# Reading a Binding Site: Helix Substitutions Against a DUF3168 Domain

A histidine stands on a strand of this target, flanked by greasy residues on one side and a cluster of acids on the other. It can hydrogen-bond, and it can also lie flat against a nonpolar neighbour, so what a binder should place over it is a real question. The target is a DUF3168 domain-containing protein, and the binder is a 65-residue minibinder whose two helices both face it.

Target sequence: MLTELLELVADTAEKNCSLGTEISLEELPADGGIYAELGEGFTESVSYNKQEVKTIPVLFLCRHADQKRCLEQLCEIAGYLQGLKKYPQGKTFSWLDTTVAKEPSKIGRDEDGVYHYSCILNCKIYC
Starting design: SREEREHQIRILRRILRAIARLMRRIRRRSDDGGDDDDEDERQYRFAARVYEKFMRQLRRLIAQQ

The histidine is His116. Near it lie Ile107 and Gly108, and the acids are Asp110, Glu111 and Asp112. Further along, Leu38, Pro57, Val58 and Leu59 form a greasy surface, with Glu26, Tyr35 and Glu37 close by. Structures and outcomes here are all computed from predicted interfaces; nobody has measured binding.

Each candidate is compared with the template, the best design so far. A candidate that outranks the template replaces it. Try to answer each question before reading on.

1. Q: The first candidate carries A18D/A47L. A small alanine becomes a charged aspartate in helix 1, and another becomes a larger leucine in helix 2. How does it compare with the starting design?
A: It far outperforms the template in silico and becomes the new template. Before, Ala18 rests against target His116, while Ala47 has no steady partner. Now Asp18 hydrogen-bonds to His116 and lies against Ile107 and Gly108, and Leu47 covers Leu59. Plausibly, a polar partner for the histidine and more greasy surface both help, but the two substitutions arrive together and neither can claim the gain.

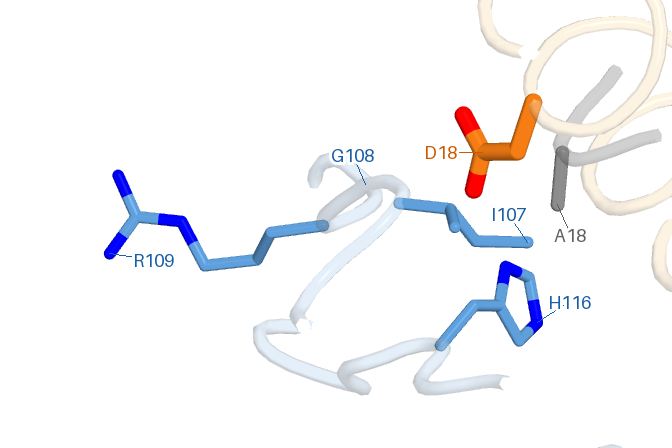
Close-up of A18D, with the old side chain gray, the new one orange and target residues Ile107, Gly108, Arg109 and His116 blue. Dashes in these pictures mark polar contacts in a single prediction; the discussion ignores those that don't recur across predictions.

2. Q: I26T swaps a greasy side chain for a smaller, more polar one near the end of helix 1. Does the design tolerate it?
A: The candidate far underperforms in silico, and the template stays. Neither Ile26 nor Thr26 touches the target steadily, and contacts elsewhere change only modestly: Phe46 gains Glu37, for example, while Ile11 loses Leu28. The interface therefore doesn't explain the drop. One inference is that Ile26 supports the binder's own greasy packing, which threonine weakens.

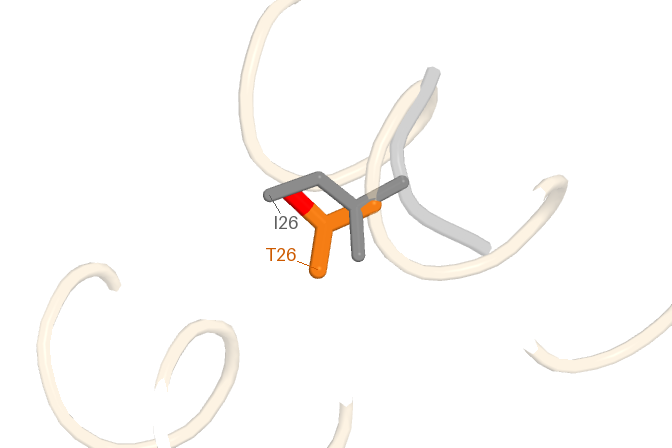
Close-up of I26T, where no target residue is close enough to be drawn.

3. Q: D18S keeps a polar side chain in the middle of helix 1 but removes its charge. Is polarity alone enough?
A: Far from matching the template, this candidate underperforms in silico by a wide margin, so Asp18 stays. In the template, Asp18 hydrogen-bonds to His116 and touches Ile107 and Gly108. With Ser18 the prediction settles on no trustworthy placement, so new contacts can't be read. Serine, smaller and uncharged, is probably a weaker partner for the histidine.

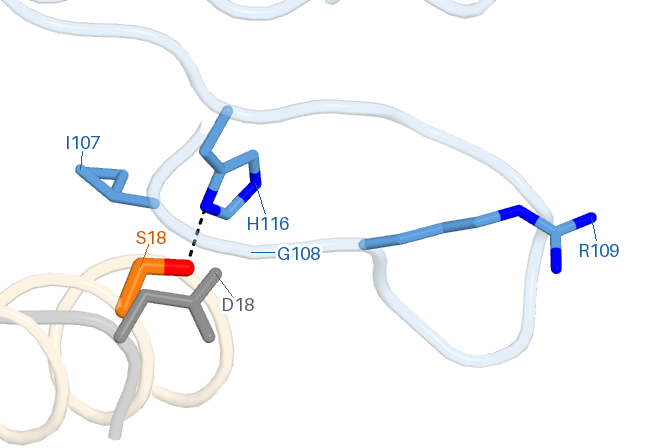
Close-up of D18S, with target residues Ile107, Gly108, Arg109 and His116.

4. Q: E39Q, at the start of helix 2, exchanges a charged side chain for a neutral one of similar size. What follows?
A: The candidate underperforms in silico, plainly though not drastically, and the template is kept. Glu39 makes only glancing contact with target Ala101 and Asn122. Gln39 gains a hydrogen bond to the backbone of Ala101, which would suggest improvement, so the contacts don't explain this result.

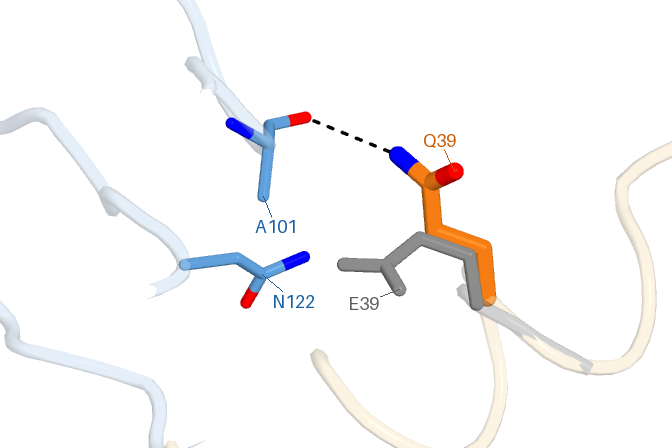
Close-up of E39Q, with target residues Ala101 and Asn122.

5. Q: D18Y puts a large aromatic side chain where the aspartate sits. Could a tyrosine serve the site as well?
A: In silico it far underperforms, and the template is unchanged. The aspartate's hydrogen bond to His116 and its contacts with Ile107 and Gly108 have no readable replacement, because the predicted placement is unreliable. Tyrosine is much bulkier and lacks the charge, and either difference may matter.

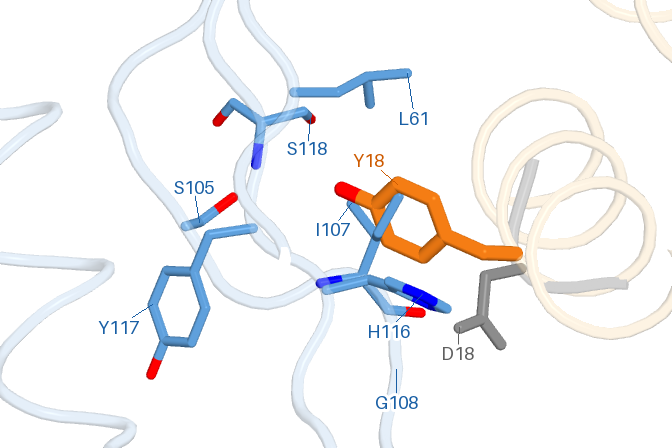
Close-up of D18Y, the variant laid onto the earlier design's pose, with target residues including Leu61, Ile107, Gly108 and His116.

6. Q: H7R/I11W/F46I changes two positions early in helix 1 and one in helix 2. Do a new charge, a larger aromatic and a trimmed greasy side chain work together?
A: They do not: the candidate far underperforms in silico and is set aside. Arg7 grazes Asp31, much as His7 grazes Ala30 and Asp31. Ile11 touches Leu28, Ala30 and Arg63, whereas Trp11 keeps only Arg63. Ile46 still covers Glu37, Leu38, Gly39, Val58 and Leu59, but loses the contacts Phe46 makes with Pro57 and Ile120. Tryptophan's bulk may suit position 11 poorly, though no variant here isolates it.

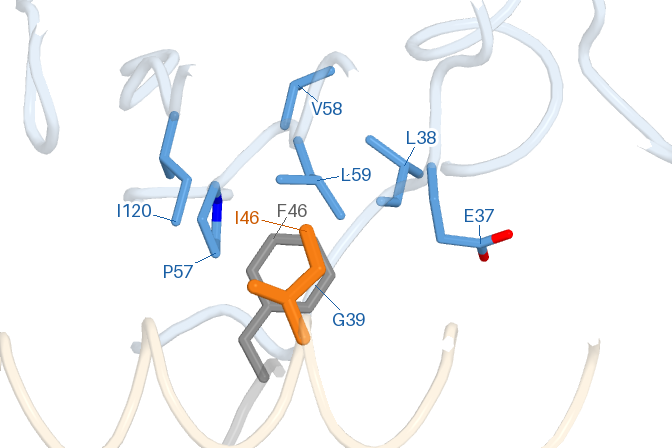
Close-up of F46I, with target residues Glu37, Leu38, Gly39, Pro57, Val58, Leu59 and Ile120.

7. Q: I11K/D18Y/L22T alters three positions along helix 1, two of them from greasy to polar. How does the candidate fare?
A: It far underperforms in silico, leaving the template in place. There, Ile11 touches Leu28, Ala30 and Arg63, Asp18 bonds to His116, and Leu22 lies against Lys102 and Ile107. No dependable placement emerges for the candidate, so its contacts stay unknown. D18Y alone already brings a large drop, which may be cause enough; the shares of Lys11 and Thr22 can't be judged.

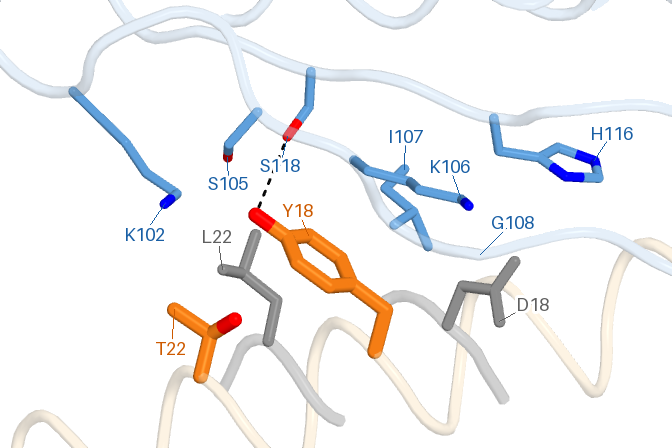
Close-up of D18Y and L22T, with target residues including Lys102, Ile107, Gly108 and His116.

8. Q: F46L/V50L keeps both helix 2 positions greasy while changing their shapes. Is greasiness all that counts?
A: Apparently not, since the candidate far underperforms in silico and the template holds. Phe46 spans Leu38, Gly39, Pro57, Val58, Leu59 and Ile120, and Val50 touches Leu59. The replacements have no reliable modelled pose. As both remain nonpolar, a change of size or shape is the likelier problem, but the pair can't be separated here.

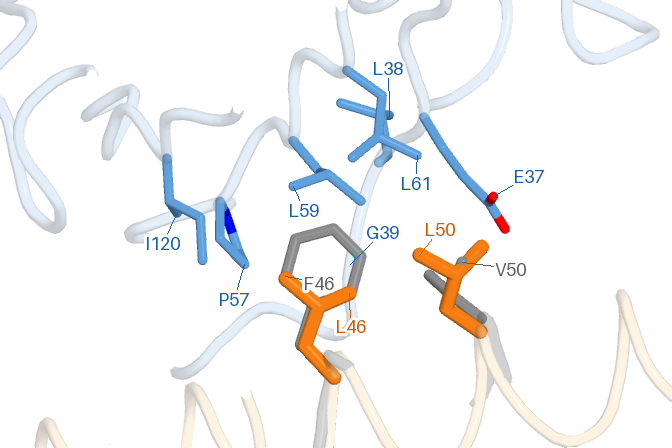
Close-up of F46L and V50L, the variant laid onto the earlier design's pose, with target residues including Leu38, Pro57, Leu59 and Ile120.

9. Q: R14S replaces a long, positively charged side chain in helix 1 with a short neutral one, near the target's acids. Is the charge worth keeping?
A: The candidate far outperforms the template in silico and takes its place. Arg14 forms salt bridges with Asp110, Glu111 and Asp112; Ser14 merely touches Asp110. Losing three charge pairs would normally suggest a weaker predicted interface, so the contacts don't explain the gain. They do show that a listed salt bridge isn't proof of value.

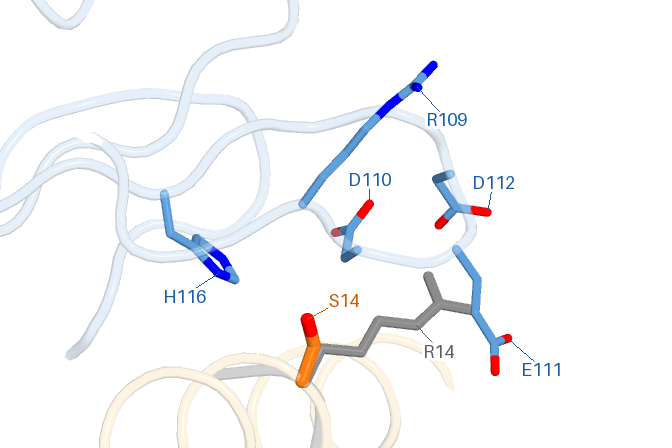
Close-up of R14S, with target residues Arg109, Asp110, Glu111, Asp112 and His116.

10. Q: I15V trims a greasy side chain in helix 1 slightly. Does the small loss of bulk register?
A: Candidate and template perform about equally in silico, so the template stays. Ile15 and Val15 both lie against Leu28 and His116. Elsewhere, Leu12 gains Leu28, while Ile11 loses Ala30, Leu47 loses Leu59 and Phe54 loses Leu61. Valine is probably greasy enough to do the same job here.

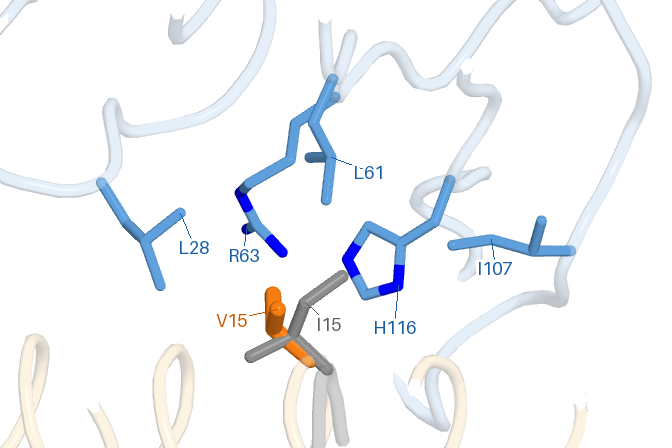
Close-up of I15V, with target residues Leu28, Leu61, Arg63, Ile107 and His116.

11. Q: E39N/R42A shortens two side chains near the start of helix 2, removing a charge at each. What does the model make of that?
A: This one far underperforms in silico and isn't carried forward. The binder's Arg42 rests against the target's Phe42, but Ala42 finds no steady partner. Asn39 grazes Ala101 and loses Glu39's light touch on Asn122. Alanine may simply be too small to replace the arginine contact in this template, though the two substitutions are tested together.

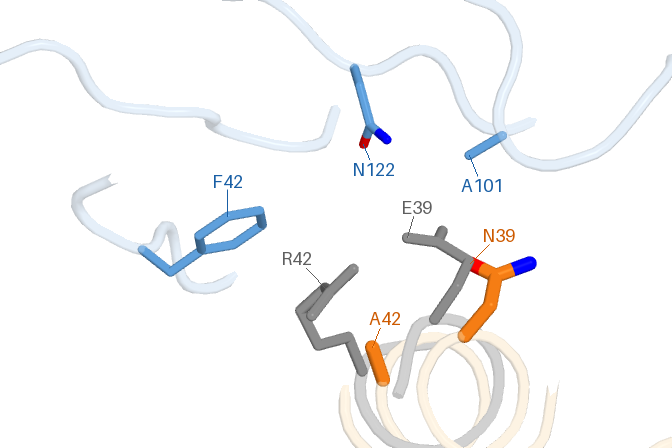
Close-up of E39N and R42A, with target residues Phe42, Ala101 and Asn122.

12. Q: I11V/R42A/F46L trims one side chain in helix 1 and two in helix 2. Two of these substitutions have appeared before, in other company. How do the three do together?
A: The candidate outperforms the template in silico and replaces it. Val11 keeps Ile11's contacts with Ala30 and Arg63. Ala42 now touches Gly41, Phe42 and Pro57, where Arg42 reaches Phe42 alone. Leu46 keeps most of Phe46's greasy surface, trading Ile120 for Glu37, and Val50 gains Tyr35 and Glu37. The smaller side chains may suit one another, but no variant shows which matters most.

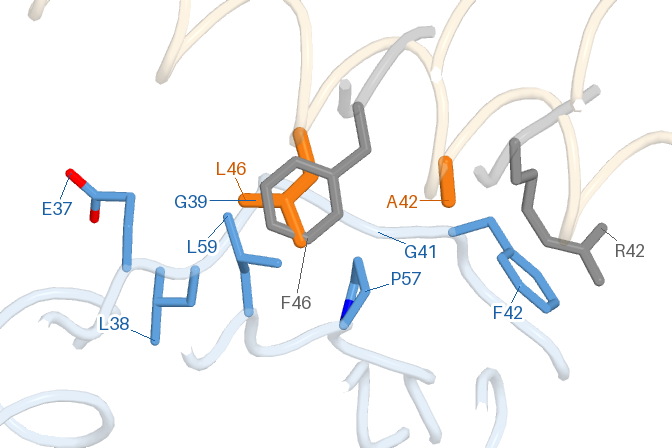
Close-up of F46L and R42A, with target residues Glu37, Leu38, Gly39, Gly41, Phe42, Pro57 and Leu59.

13. Q: E39N now stands alone on the new template. Does the shorter, neutral side chain change anything?
A: Hardly: the candidate performs about level with the template in silico, which remains in use. Glu39 and Asn39 both hydrogen-bond to Asn122. Asparagine, still polar, probably suffices for that contact.

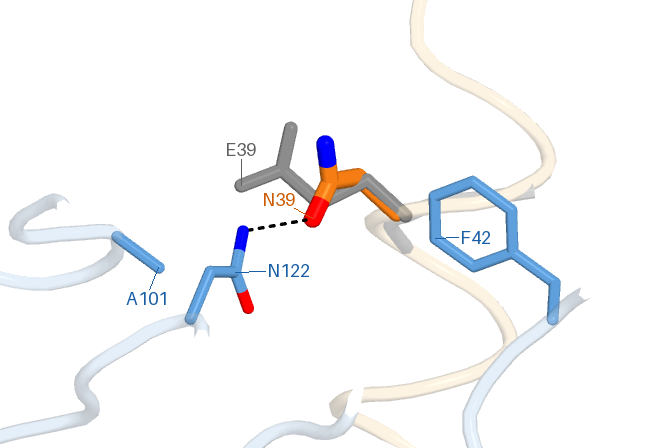
Close-up of E39N, with target residues Phe42, Ala101 and Asn122.

14. Q: D38A removes a charge beside position 39. Is the aspartate needed?
A: In silico the result is about the same, and the template stays. Both Asp38 and Ala38 rest against the target's Phe42. An aromatic ring asks for no negative charge, so the smaller nonpolar side chain plausibly serves as well.

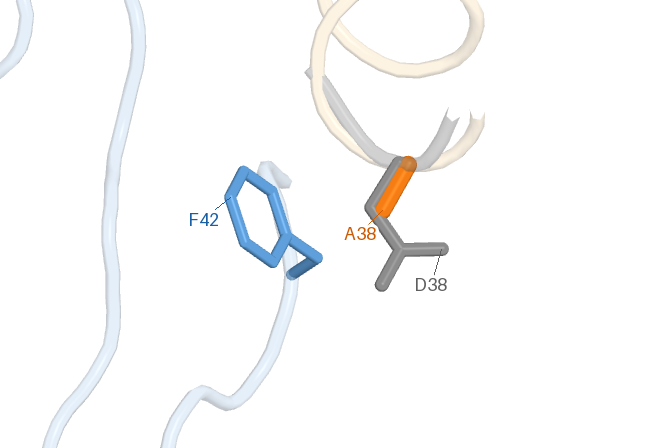
Close-up of D38A, with target residue Phe42.

15. Q: I19L/S30A/E39N combines a reshaped greasy residue, a small change near the end of helix 1 and a familiar asparagine. Do mild substitutions add up?
A: Again the candidate roughly ties with the template in silico, and nothing is carried forward. Ile19 only brushes Leu61, whereas Leu19 rests against it. Position 30 has no steady partner either way. Asn39 keeps the hydrogen bond to Asn122 and adds Phe42, while Leu22 loses Ile107. All three changes are modest in chemistry, which fits the flat result.

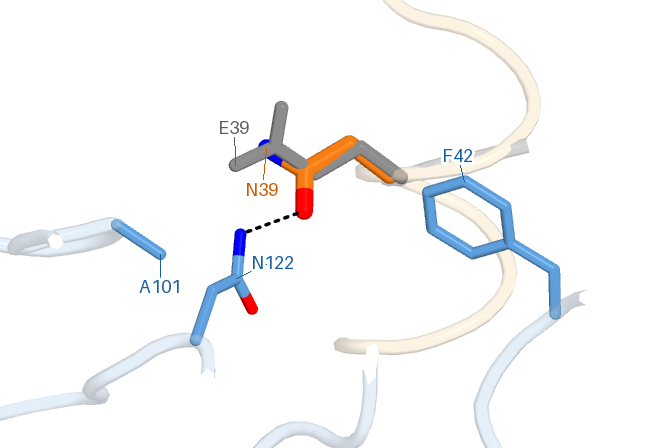
Close-up of E39N, with target residues Phe42, Ala101 and Asn122.

16. Q: I26T returns, this time on the newer template. Has the changed background made room for threonine?
A: No, it far underperforms in silico, as it does on the earlier template, and Ile26 stays. Position 26 still has no steady target contact. The binder's pose shifts, however, and Leu22 loses Lys102. This again fits a greasy residue supporting the binder itself, though that remains an inference.

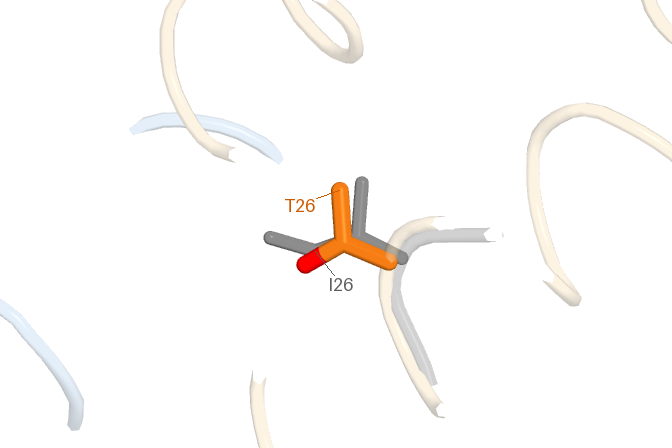
Close-up of I26T, the old binder laid onto the new pose, where no target residue is close enough to be drawn.

17. Q: D18L/R45S/L47I makes position 18 greasy, shortens an arginine and reshapes a leucine. Can the site accept all three?
A: The candidate far underperforms in silico, and the template remains. Leu18 touches Gly108 and His116 but loses the aspartate's hydrogen bond to His116. Arg45's side chain bonds to the backbone of Gly41; Ser45 has no steady partner. Leu47 lies against Leu59, while Ile47 only skims Ile120. Lost polar contacts probably contribute, but the shares can't be divided.

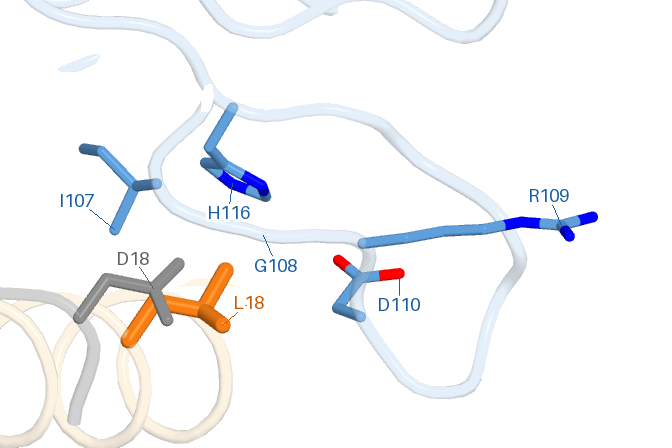
Close-up of D18L, with target residues Ile107, Gly108, Arg109, Asp110 and His116.

18. Q: I15V/I26T pairs two substitutions already seen separately. What does the pair do?
A: It far underperforms in silico, so the template is retained. Ile15 touches Leu28, Leu61 and His116, and Ile26 touches nothing on the target. The candidate has no dependable pose to compare. Since I15V alone makes little difference on an earlier template and I26T alone falls far on two, the polar Thr26 is the likelier cause.

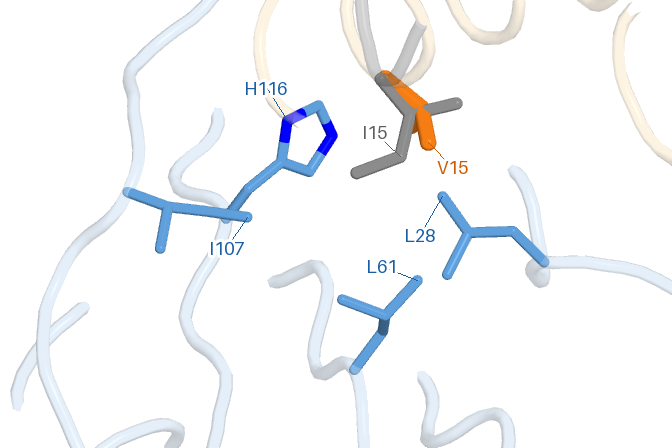
Close-up of I15V, the variant laid onto the earlier design's pose, with target residues Leu28, Leu61, Ile107 and His116.

19. Q: I15V/R17G/E39N joins two mild substitutions to the complete removal of an arginine side chain. Does the missing charge show?
A: Not noticeably, as the candidate performs about the same as the template in silico and doesn't replace it. Arg17's salt bridge with Glu111 disappears with Gly17. Val15 keeps Leu28 and His116 but loses Leu61, and Asn39 keeps its bond to Asn122. The Glu111 charge pair probably adds little to the predicted binding.

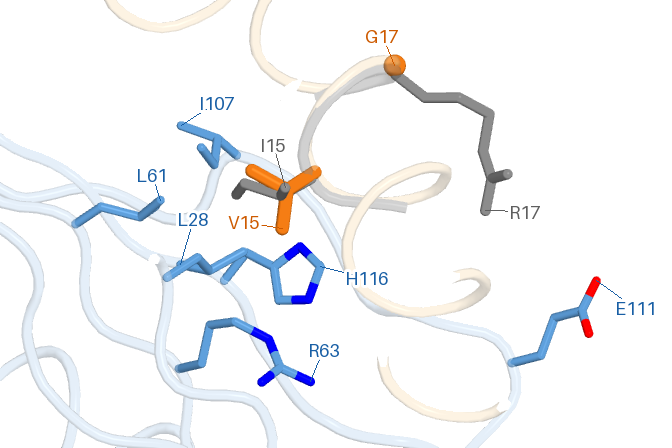
Close-up of I15V and R17G, with target residues Leu28, Leu61, Arg63, Ile107, Glu111 and His116.

The best design overall is the candidate from trial 12. It carries I11V, R14S, A18D, R42A, F46L and A47L relative to the starting design, which it far outperforms in silico.

Final design: SREEREHQIRVLRSILRDIARLMRRIRRRSDDGGDDDDEDEAQYRLLARVYEKFMRQLRRLIAQQ

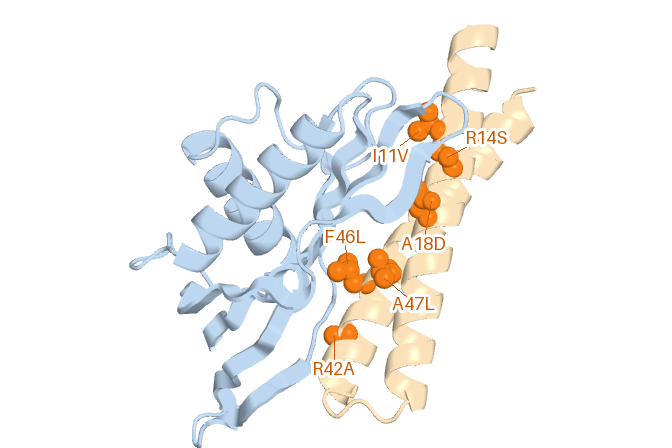
The whole final complex, with the target pale blue, the binder pale orange and the side chains that differ from the start shown as orange spheres.

What does this target want from a binder? Over His116, the predictions favor aspartate at position 18. Serine and tyrosine each fall far on their own, and leucine falls in company. Beside it, position 15 needs a greasy side chain, and isoleucine or valine will do. Position 11 accepts valine in the best design; tryptophan and lysine appear only in failing combinations, so caution is fair but proof is lacking.

In helix 2, Leu46, Leu47 and Val50 cover the greasy surface around Leu38, Pro57, Val58 and Leu59. Shape seems to count as well as greasiness, and so does context: Ala42 and Leu46 each appear in a failing candidate before sharing in a successful one. Position 39 tolerates asparagine on the final template, although glutamine does worse on an earlier one. Lys53, which pairs with Glu26 and Glu37 and hydrogen-bonds to Tyr35, looks well placed but is never tested.

Two habits are worth avoiding. One is counting salt bridges to the acids as sure gains, since losing those of Arg14 comes with a large improvement and losing that of Arg17 goes unnoticed. The other is treating a residue without target contacts as free to change: the predictions consistently favor keeping Ile26 greasy.